# Designing a nanobody against a zinc finger CHC2-type domain protein

The target is a zinc finger CHC2-type domain-containing protein from Streptosporangium minutum.

Target sequence: MLRRRPHDRTRPAQERLTHEGITVINTFSDREIFLIQRASPIDGIVSDYVPLHRTDDGHLAGPCPFQPKDSTHEIKVLPQRGLWICFGCVDGGDVIGFIRKRHNLTYVQAAERLLRELDDVR

Starting nanobody, numbered sequentially along the chain: EVQLQASGGGLVQAGGSLRLSCAASRSISSFLLMGWYRQAPGKQRELVASITVWGFTYYPDSVKGRFAISRDNAENTVYLQMNSLKPEDTAVYYCNTVDFSSEDFWGQGTQVTVSS

Co-folded model of the target and the binder:
Amino acid sequence: MLRRRPHDRTRPAQERLTHEGITVINTFSDREIFLIQRASPIDGIVSDYVPLHRTDDGHLAGPCPFQPKDSTHEIKVLPQRGLWICFGCVDGGDVIGFIRKRHNLTYVQAAERLLRELDDVR
Amino acid sequence: EVQLQASGGGLVQAGGSLRLSCAASRSISSFLLMGWYRQAPGKQRELVASITVWGFTYYPDSVKGRFAISRDNAENTVYLQMNSLKPEDTAVYYCNTVDFSSEDFWGQGTQVTVSS
Repeated sequence: MLRRRPHDRTRPAQERLTHEGITVINTFSDREIFLIQRASPIDGIVSDYVPLHRTDDGHLAGPCPFQPKDSTHEIKVLPQRGLWICFGCVDGGDVIGFIRKRHNLTYVQAAERLLRELDDVR
Repeated sequence: EVQLQASGGGLVQAGGSLRLSCAASRSISSFLLMGWYRQAPGKQRELVASITVWGFTYYPDSVKGRFAISRDNAENTVYLQMNSLKPEDTAVYYCNTVDFSSEDFWGQGTQVTVSS
């Protein structure tokens, strides 16, 4: 199974979709990724996993969801930038990156998961 | 794929200084976070400095005031200036980057040895 990263332009060409029982490699276009990101606000997504409170700088903060519950690490969420950061973990990313790390998924799997969650919301 | 090349290690006497370099194979403005870790024999790897794409820095108390992380976008390089070195700073130092998809990349280590 080939893996790809939509923003990595140095990778070789991927296998094409073929019909009737051949291995299918699912990808998203850059436009599809952008739309998923826009429809999946980072603050809303992270708040499903940990409680968030407003900070003096206009950002949000809460317990880091990637550490044991007795950890002092905090996650900071920057809704205007669509990003999260944990300074203690030296980790961060966009909403797809958050879902990747939270569920130990590939980039494509995380994007697919977010897309399914959009379909479930009426 | 990202390659990171760490360099600048060596032997130095206590109280001395070293500057480590981490050259990246692509623009460092494409990374959200960049950092330096160290690992001494028999110990866990520990963070010593990090910097965001916007220049916000973090240091643990063990190095705060002695170490400074910086970035040079034109050279695609992240630096660690280490001052007032102590024997307990002896370790292999590794640079690391995290992109906007939360994927991390690691360089090869560079040895720093501080003699008393």

All structures and outcomes here are computed predictions, not measurements, and real binding may differ.

## The CDR1 and CDR3 loops

The starting binder has no reliably placed contacts. How well does it bind after Leu32→Gln in CDR1 and Ser101→Leu in CDR3? Probably less well than before. The variant also lacks a dependable pose, so contacts cannot explain the decline. The starting design remains the running best.

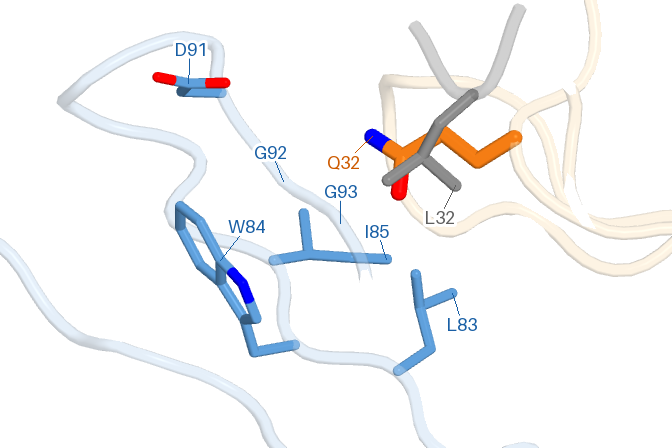
Leu32→Gln near target Leu83, Ile85 and Gly92, with the old side chain gray, the new one orange and target residues blue. Each close-up shows one of several predicted models, with close polar atoms joined by dashes; the discussion ignores those that don't recur across predictions.

Should we expect Asp104→Ser, at another CDR3 position with no established contacts, to leave binding intact or change it? The prediction is a large change for the better, and this becomes the running best. The binder now adopts a defined pose, yet Ser104 makes no lasting contact with the target. Removing a negative charge may ease CDR3's approach to target Asp91 and Asp94, but the contacts do not show the cause.

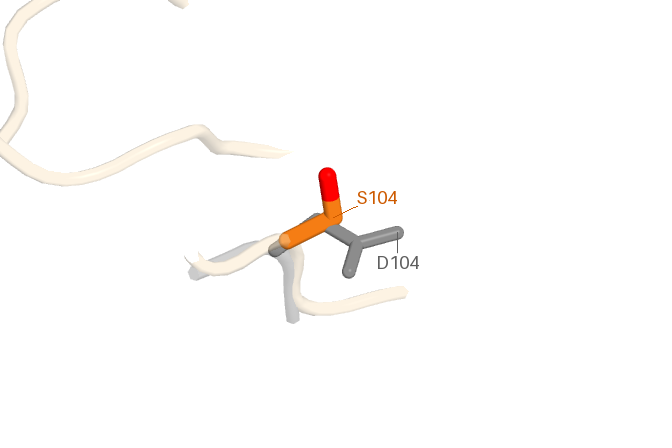
Asp104→Ser, with no target residue close enough to be drawn.

Binder Ser101 rests against target Tyr107 and hydrogen-bonds through its backbone to target Arg100. What is the predicted verdict on Ser101→Gly? Neutral, so serine stays. Glycine keeps the backbone bond but loses Tyr107, and binder Tyr37 loses a hydrogen bond to the backbone of target Cys89. The serine side chain seems to contribute little.

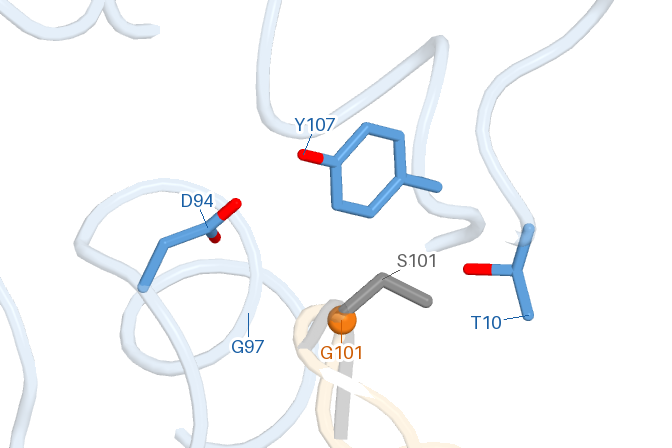
Ser101→Gly near target Asp94, Gly97 and Tyr107, with the old binder laid onto the new pose.

In CDR3, Val98 touches target Asp91, while Ser102 hydrogen-bonds to target Asp91, Gly92 and Arg100 and sits against target Gly97. Would you expect Val98→Leu with Ser102→Asp to destabilise the complex? Yes, it is likely destabilised severely, and no reliable pose remains. Aspartate may repel Asp91 where serine bonded to it, and leucine may crowd the same spot; this trial cannot separate the two.

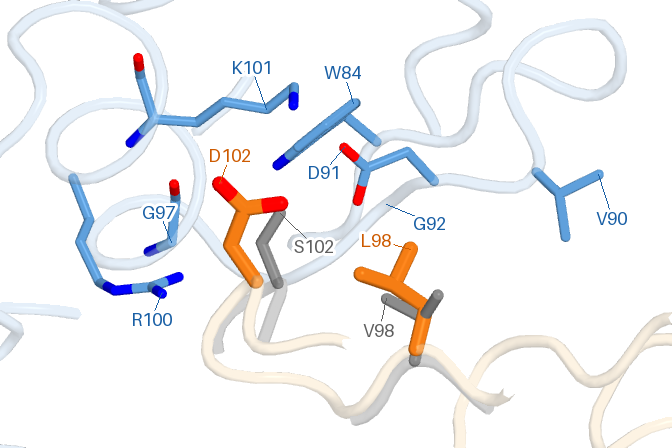
Val98→Leu and Ser102→Asp near target Asp91, Gly92 and Arg100, with the variant laid onto the earlier design's pose.

Leu33 in CDR1 lies against target Ile85, Val90 and Asp91. True or false: the Leu33→Pro variant would outperform the running best? False, it is predicted to bind far more weakly, with no settled pose. Proline restricts the backbone and lacks an amide hydrogen, so it may distort CDR1 as well as give up leucine's reach.

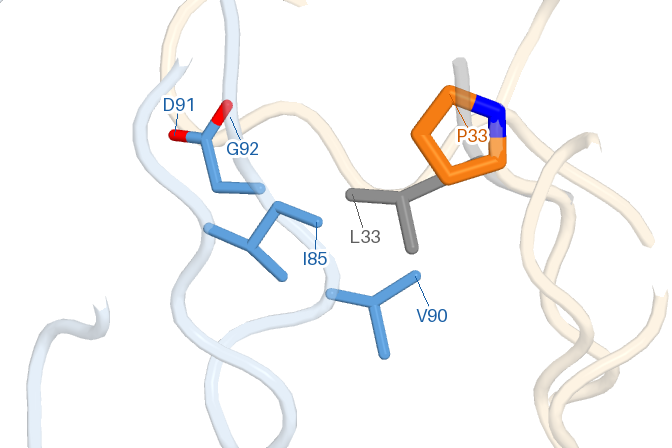
Leu33→Pro near target Ile85, Val90 and Asp91, with the variant laid onto the earlier design's pose.

## CDR2 and the nonpolar patch

In CDR2, Thr52 touches target Phe87, and Trp54 covers target Leu78, Arg81, Leu83 and Ile85. After Thr52→Phe and Trp54→Glu, how well does the binder bind? Probably about as well as before, so neither is kept.

Phe52 reaches target Ile85, Phe87 and Val90, while Glu54 keeps Leu78 and forms a salt bridge with Arg81. Binder Phe56 gains target Phe87 and binder Leu32 gains target Leu83, but binder Leu32 and Leu33 both lose Ile85, and the Tyr37 hydrogen bond disappears. The gains and losses may cancel.

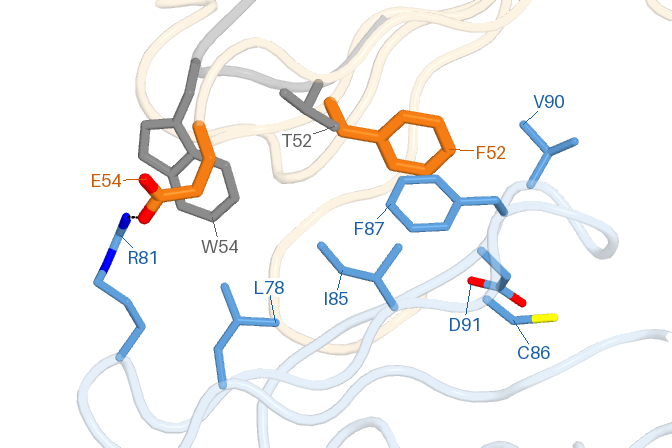
Thr52→Phe and Trp54→Glu near target Leu78, Arg81, Ile85 and Phe87.

Ser50 in CDR2 touches target Val90, and binder Val98 touches target Asp91. Should we expect Ser50→Ile with Val98→Leu to leave binding intact? No, the expected change is much for the worse, and the pose becomes uncertain. Both side chains grow, perhaps beyond the space available. Leu98 has now appeared in two heavy losses, which makes it suspect, but it has not been tested alone.

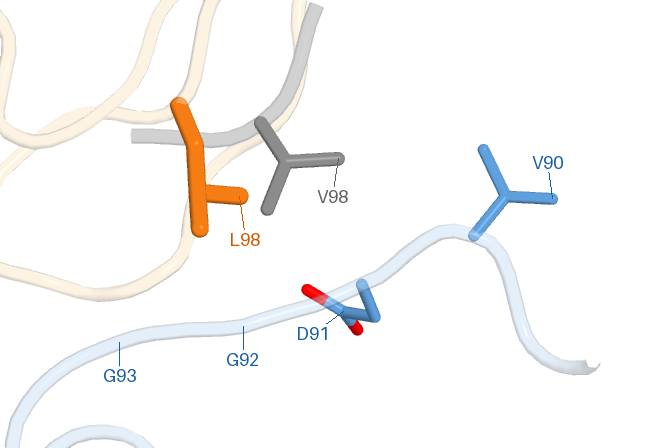
Val98→Leu near target Val90, Asp91 and Gly92.

Binder Leu32 nestles against target Ile85 and Gly92. What verdict does the prediction give on Leu32→Phe? Strongly detrimental. The variant has no dependable placement on the target. A rigid aromatic ring may fit poorly where leucine lies close to the target's backbone.

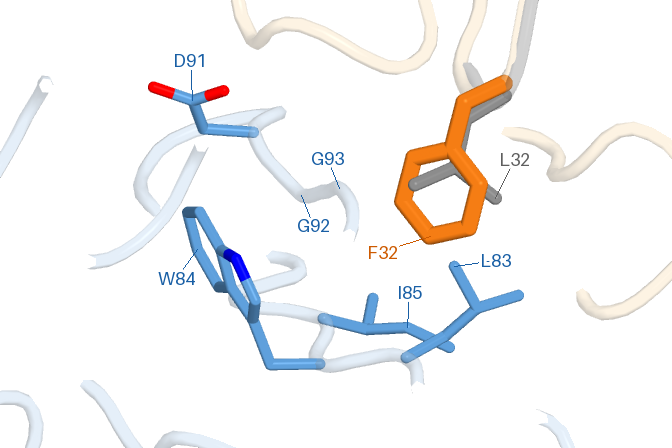
Leu32→Phe near target Leu83, Ile85 and Gly92.

Phe100 in CDR3 leans on target Leu83 and shares a backbone hydrogen bond with target Asp94. Would you expect Phe100→Leu to destabilise the complex? Yes, the modelled complex is much less stable. The backbone bond survives, but the Leu83 contact is gone. Being nonpolar is apparently not enough here: the ring's reach or shape seems to matter.

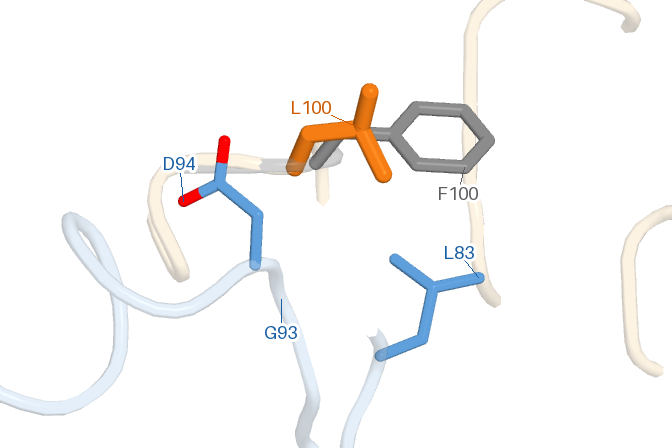
Phe100→Leu near target Leu83, Gly93 and Asp94.

Binder Leu33 contacts target Ile85, Val90 and Asp91, and binder Thr52 contacts target Phe87. True or false: Leu33→Ile with Thr52→Phe would outperform the running best? True, by a wide predicted margin, and both substitutions are carried forward.

Ile33 keeps Val90 and Asp91, while Phe52 meets both Ile85 and Phe87. Binder Phe56 also gains Phe87, although binder Tyr37 and Ser50 leave Val90 and Tyr37 loses its bond to target Cys89. The aromatic ring plausibly covers this nonpolar patch better, with isoleucine fitting alongside it, but neither substitution can be credited alone.

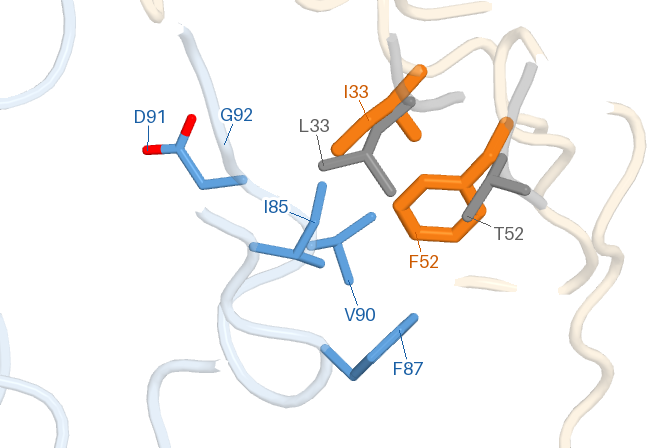
Leu33→Ile and Thr52→Phe near target Ile85, Phe87, Val90 and Asp91.

## Around the target's arginines and Ile85

Binder Trp54 now rests on target Arg81 and Ile85, and binder Ser101 still meets target Arg100 and Tyr107. How well does the binder bind after Trp54→Glu and Ser101→Gly? Probably about as well as before, and the running best is unchanged. Glu54 forms a salt bridge with Arg81, Gly101 only grazes target Gly97, Arg100 and Tyr107, and binder Leu32 loses Ile85. The charge pair may offset some of the lost packing.

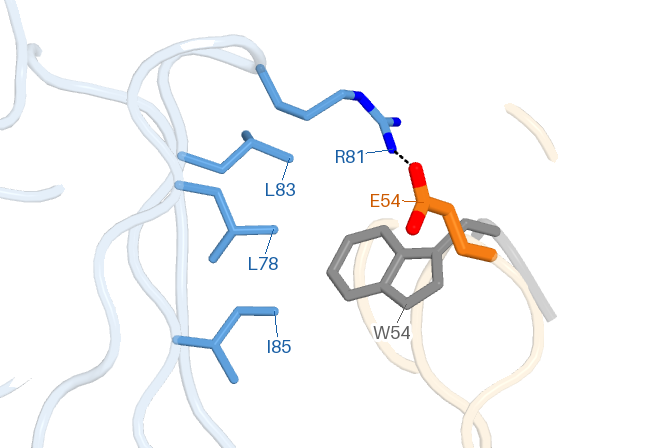
Trp54→Glu near target Leu78, Arg81 and Ile85.

Binder Ser101 touches target Tyr107, binder Ser102 meets target Asp91 and Gly97, and both bond through their backbones to target Arg100. Should we expect Ser101→Met with Ser102→Gly to change binding? Yes, the predicted change is sharply for the worse, leaving no trustworthy pose. Glycine removes the hydroxyl that can bond to Asp91, and methionine may be too bulky beside the target's helices. Either could be responsible.

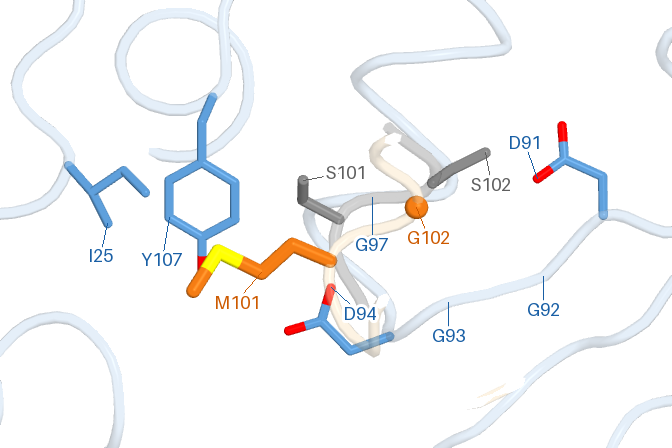
Ser101→Met and Ser102→Gly near target Asp91, Gly97 and Tyr107.

Binder Ile33 sits against target Val90 and Asp91, and binder Phe52 against target Ile85 and Phe87. What is the likely verdict on Ile33→Arg with Phe52→Tyr? Highly detrimental, with no clear pose. Arginine could in principle pair with Asp91, but burying its long, charged side chain beside Val90 may be costly. Tyrosine's hydroxyl may also suit the nonpolar patch poorly.

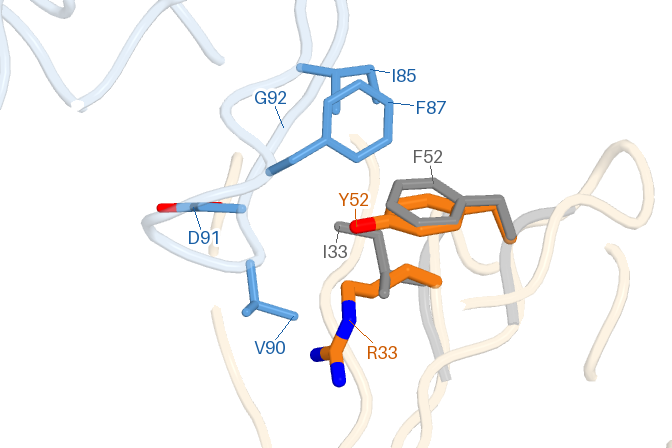
Ile33→Arg and Phe52→Tyr near target Ile85, Phe87, Val90 and Asp91, with the variant laid onto the earlier design's pose.

Binder Trp54 lies across target Arg81 and Ile85. Would you expect Trp54→Glu alone to destabilise the complex? Yes, it is likely destabilised, so tryptophan stays. Glu54 touches target Leu78 and pairs with Arg81, but loses Ile85. An exposed salt bridge may not fully replace the broad ring. The contacts do not explain why adding Ser101→Gly produced a tie earlier.

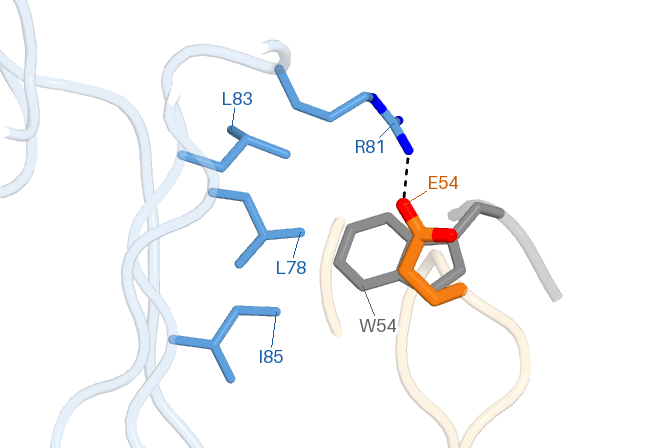
Trp54→Glu near target Leu78, Arg81, Leu83 and Ile85.

True or false: Trp54→Asp, replacing that same ring against target Arg81 and Ile85, would outperform the running best? False, it is expected to underperform. Asp54 scarcely reaches Arg81 and forms no salt bridge, probably because it is shorter than glutamate. Both acids give up the Ile85 contact, suggesting that tryptophan's coverage matters more than charge.

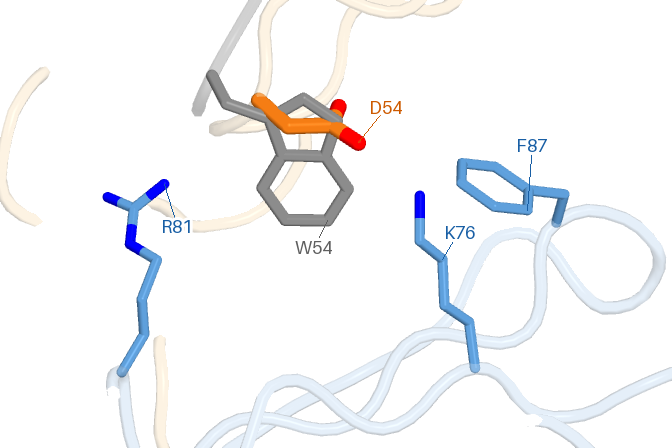
Trp54→Asp near target Lys76, Arg81 and Phe87, with the old binder laid onto the new pose.

Binder Leu32 still touches target Ile85 and Gly92. With Ile33 and Phe52 in place, how well does the binder bind after Leu32→Phe? Probably far less well than before. Phe32 keeps both contacts and adds target Leu83 and Gly93, but binder Trp54 loses target Arg81. The ring may push its neighbours out of position, so touching more residues need not mean a better fit.

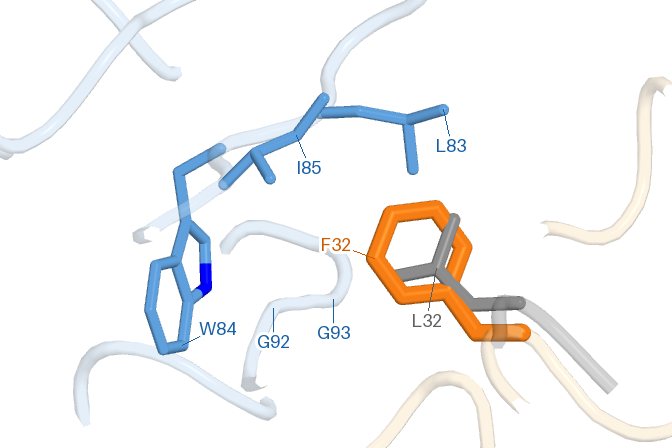
Leu32→Phe near target Leu83, Ile85, Gly92 and Gly93.

## What this target wants from a binder

The best design overall carries Leu33→Ile, Thr52→Phe and Asp104→Ser. It is predicted to bind far better than the start, and its modelled interface is moderately confident.

Final sequence: EVQLQASGGGLVQAGGSLRLSCAASRSISSFLIMGWYRQAPGKQRELVASIFVWGFTYYPDSVKGRFAISRDNAENTVYLQMNSLKPEDTAVYYCNTVDFSSESFWGQGTQVTVSS

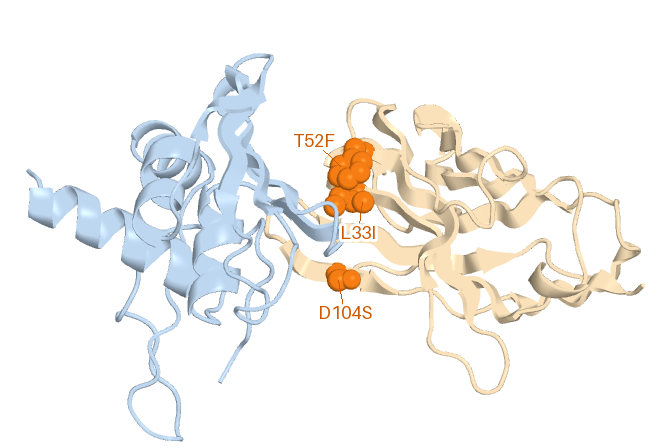
The final complex, with the target pale blue, the binder pale orange and the side chains that differ from the start as orange spheres.

The predictions favor close-fitting nonpolar cover over target Leu83, Ile85, Phe87 and Val90. On the binder, that means leucine at 32, isoleucine at 33 together with phenylalanine at 52, and phenylalanine at 100. Tryptophan at 54 is preferred for spanning target Arg81 and Ile85. Binder Leu47 and Phe56 add contacts with target Val90 and Phe87 respectively, though neither was varied.

In CDR3, the predictions favor small residues alongside backbone hydrogen bonds to target Asp94 and Arg100. Binder position 101 takes serine or glycine, Ser102 supplies a hydrogen bond to target Asp91, and serine is strongly preferred to aspartate at 104 despite making no steady contact.

They argue against phenylalanine at binder position 32, proline at 33, leucine at 100 and an acid on its own at 54. Added bulk at 50, 98 or 101, glutamine at 32, arginine at 33, tyrosine at 52 and replacement of Ser102 also call for caution, although these were tested only in pairs.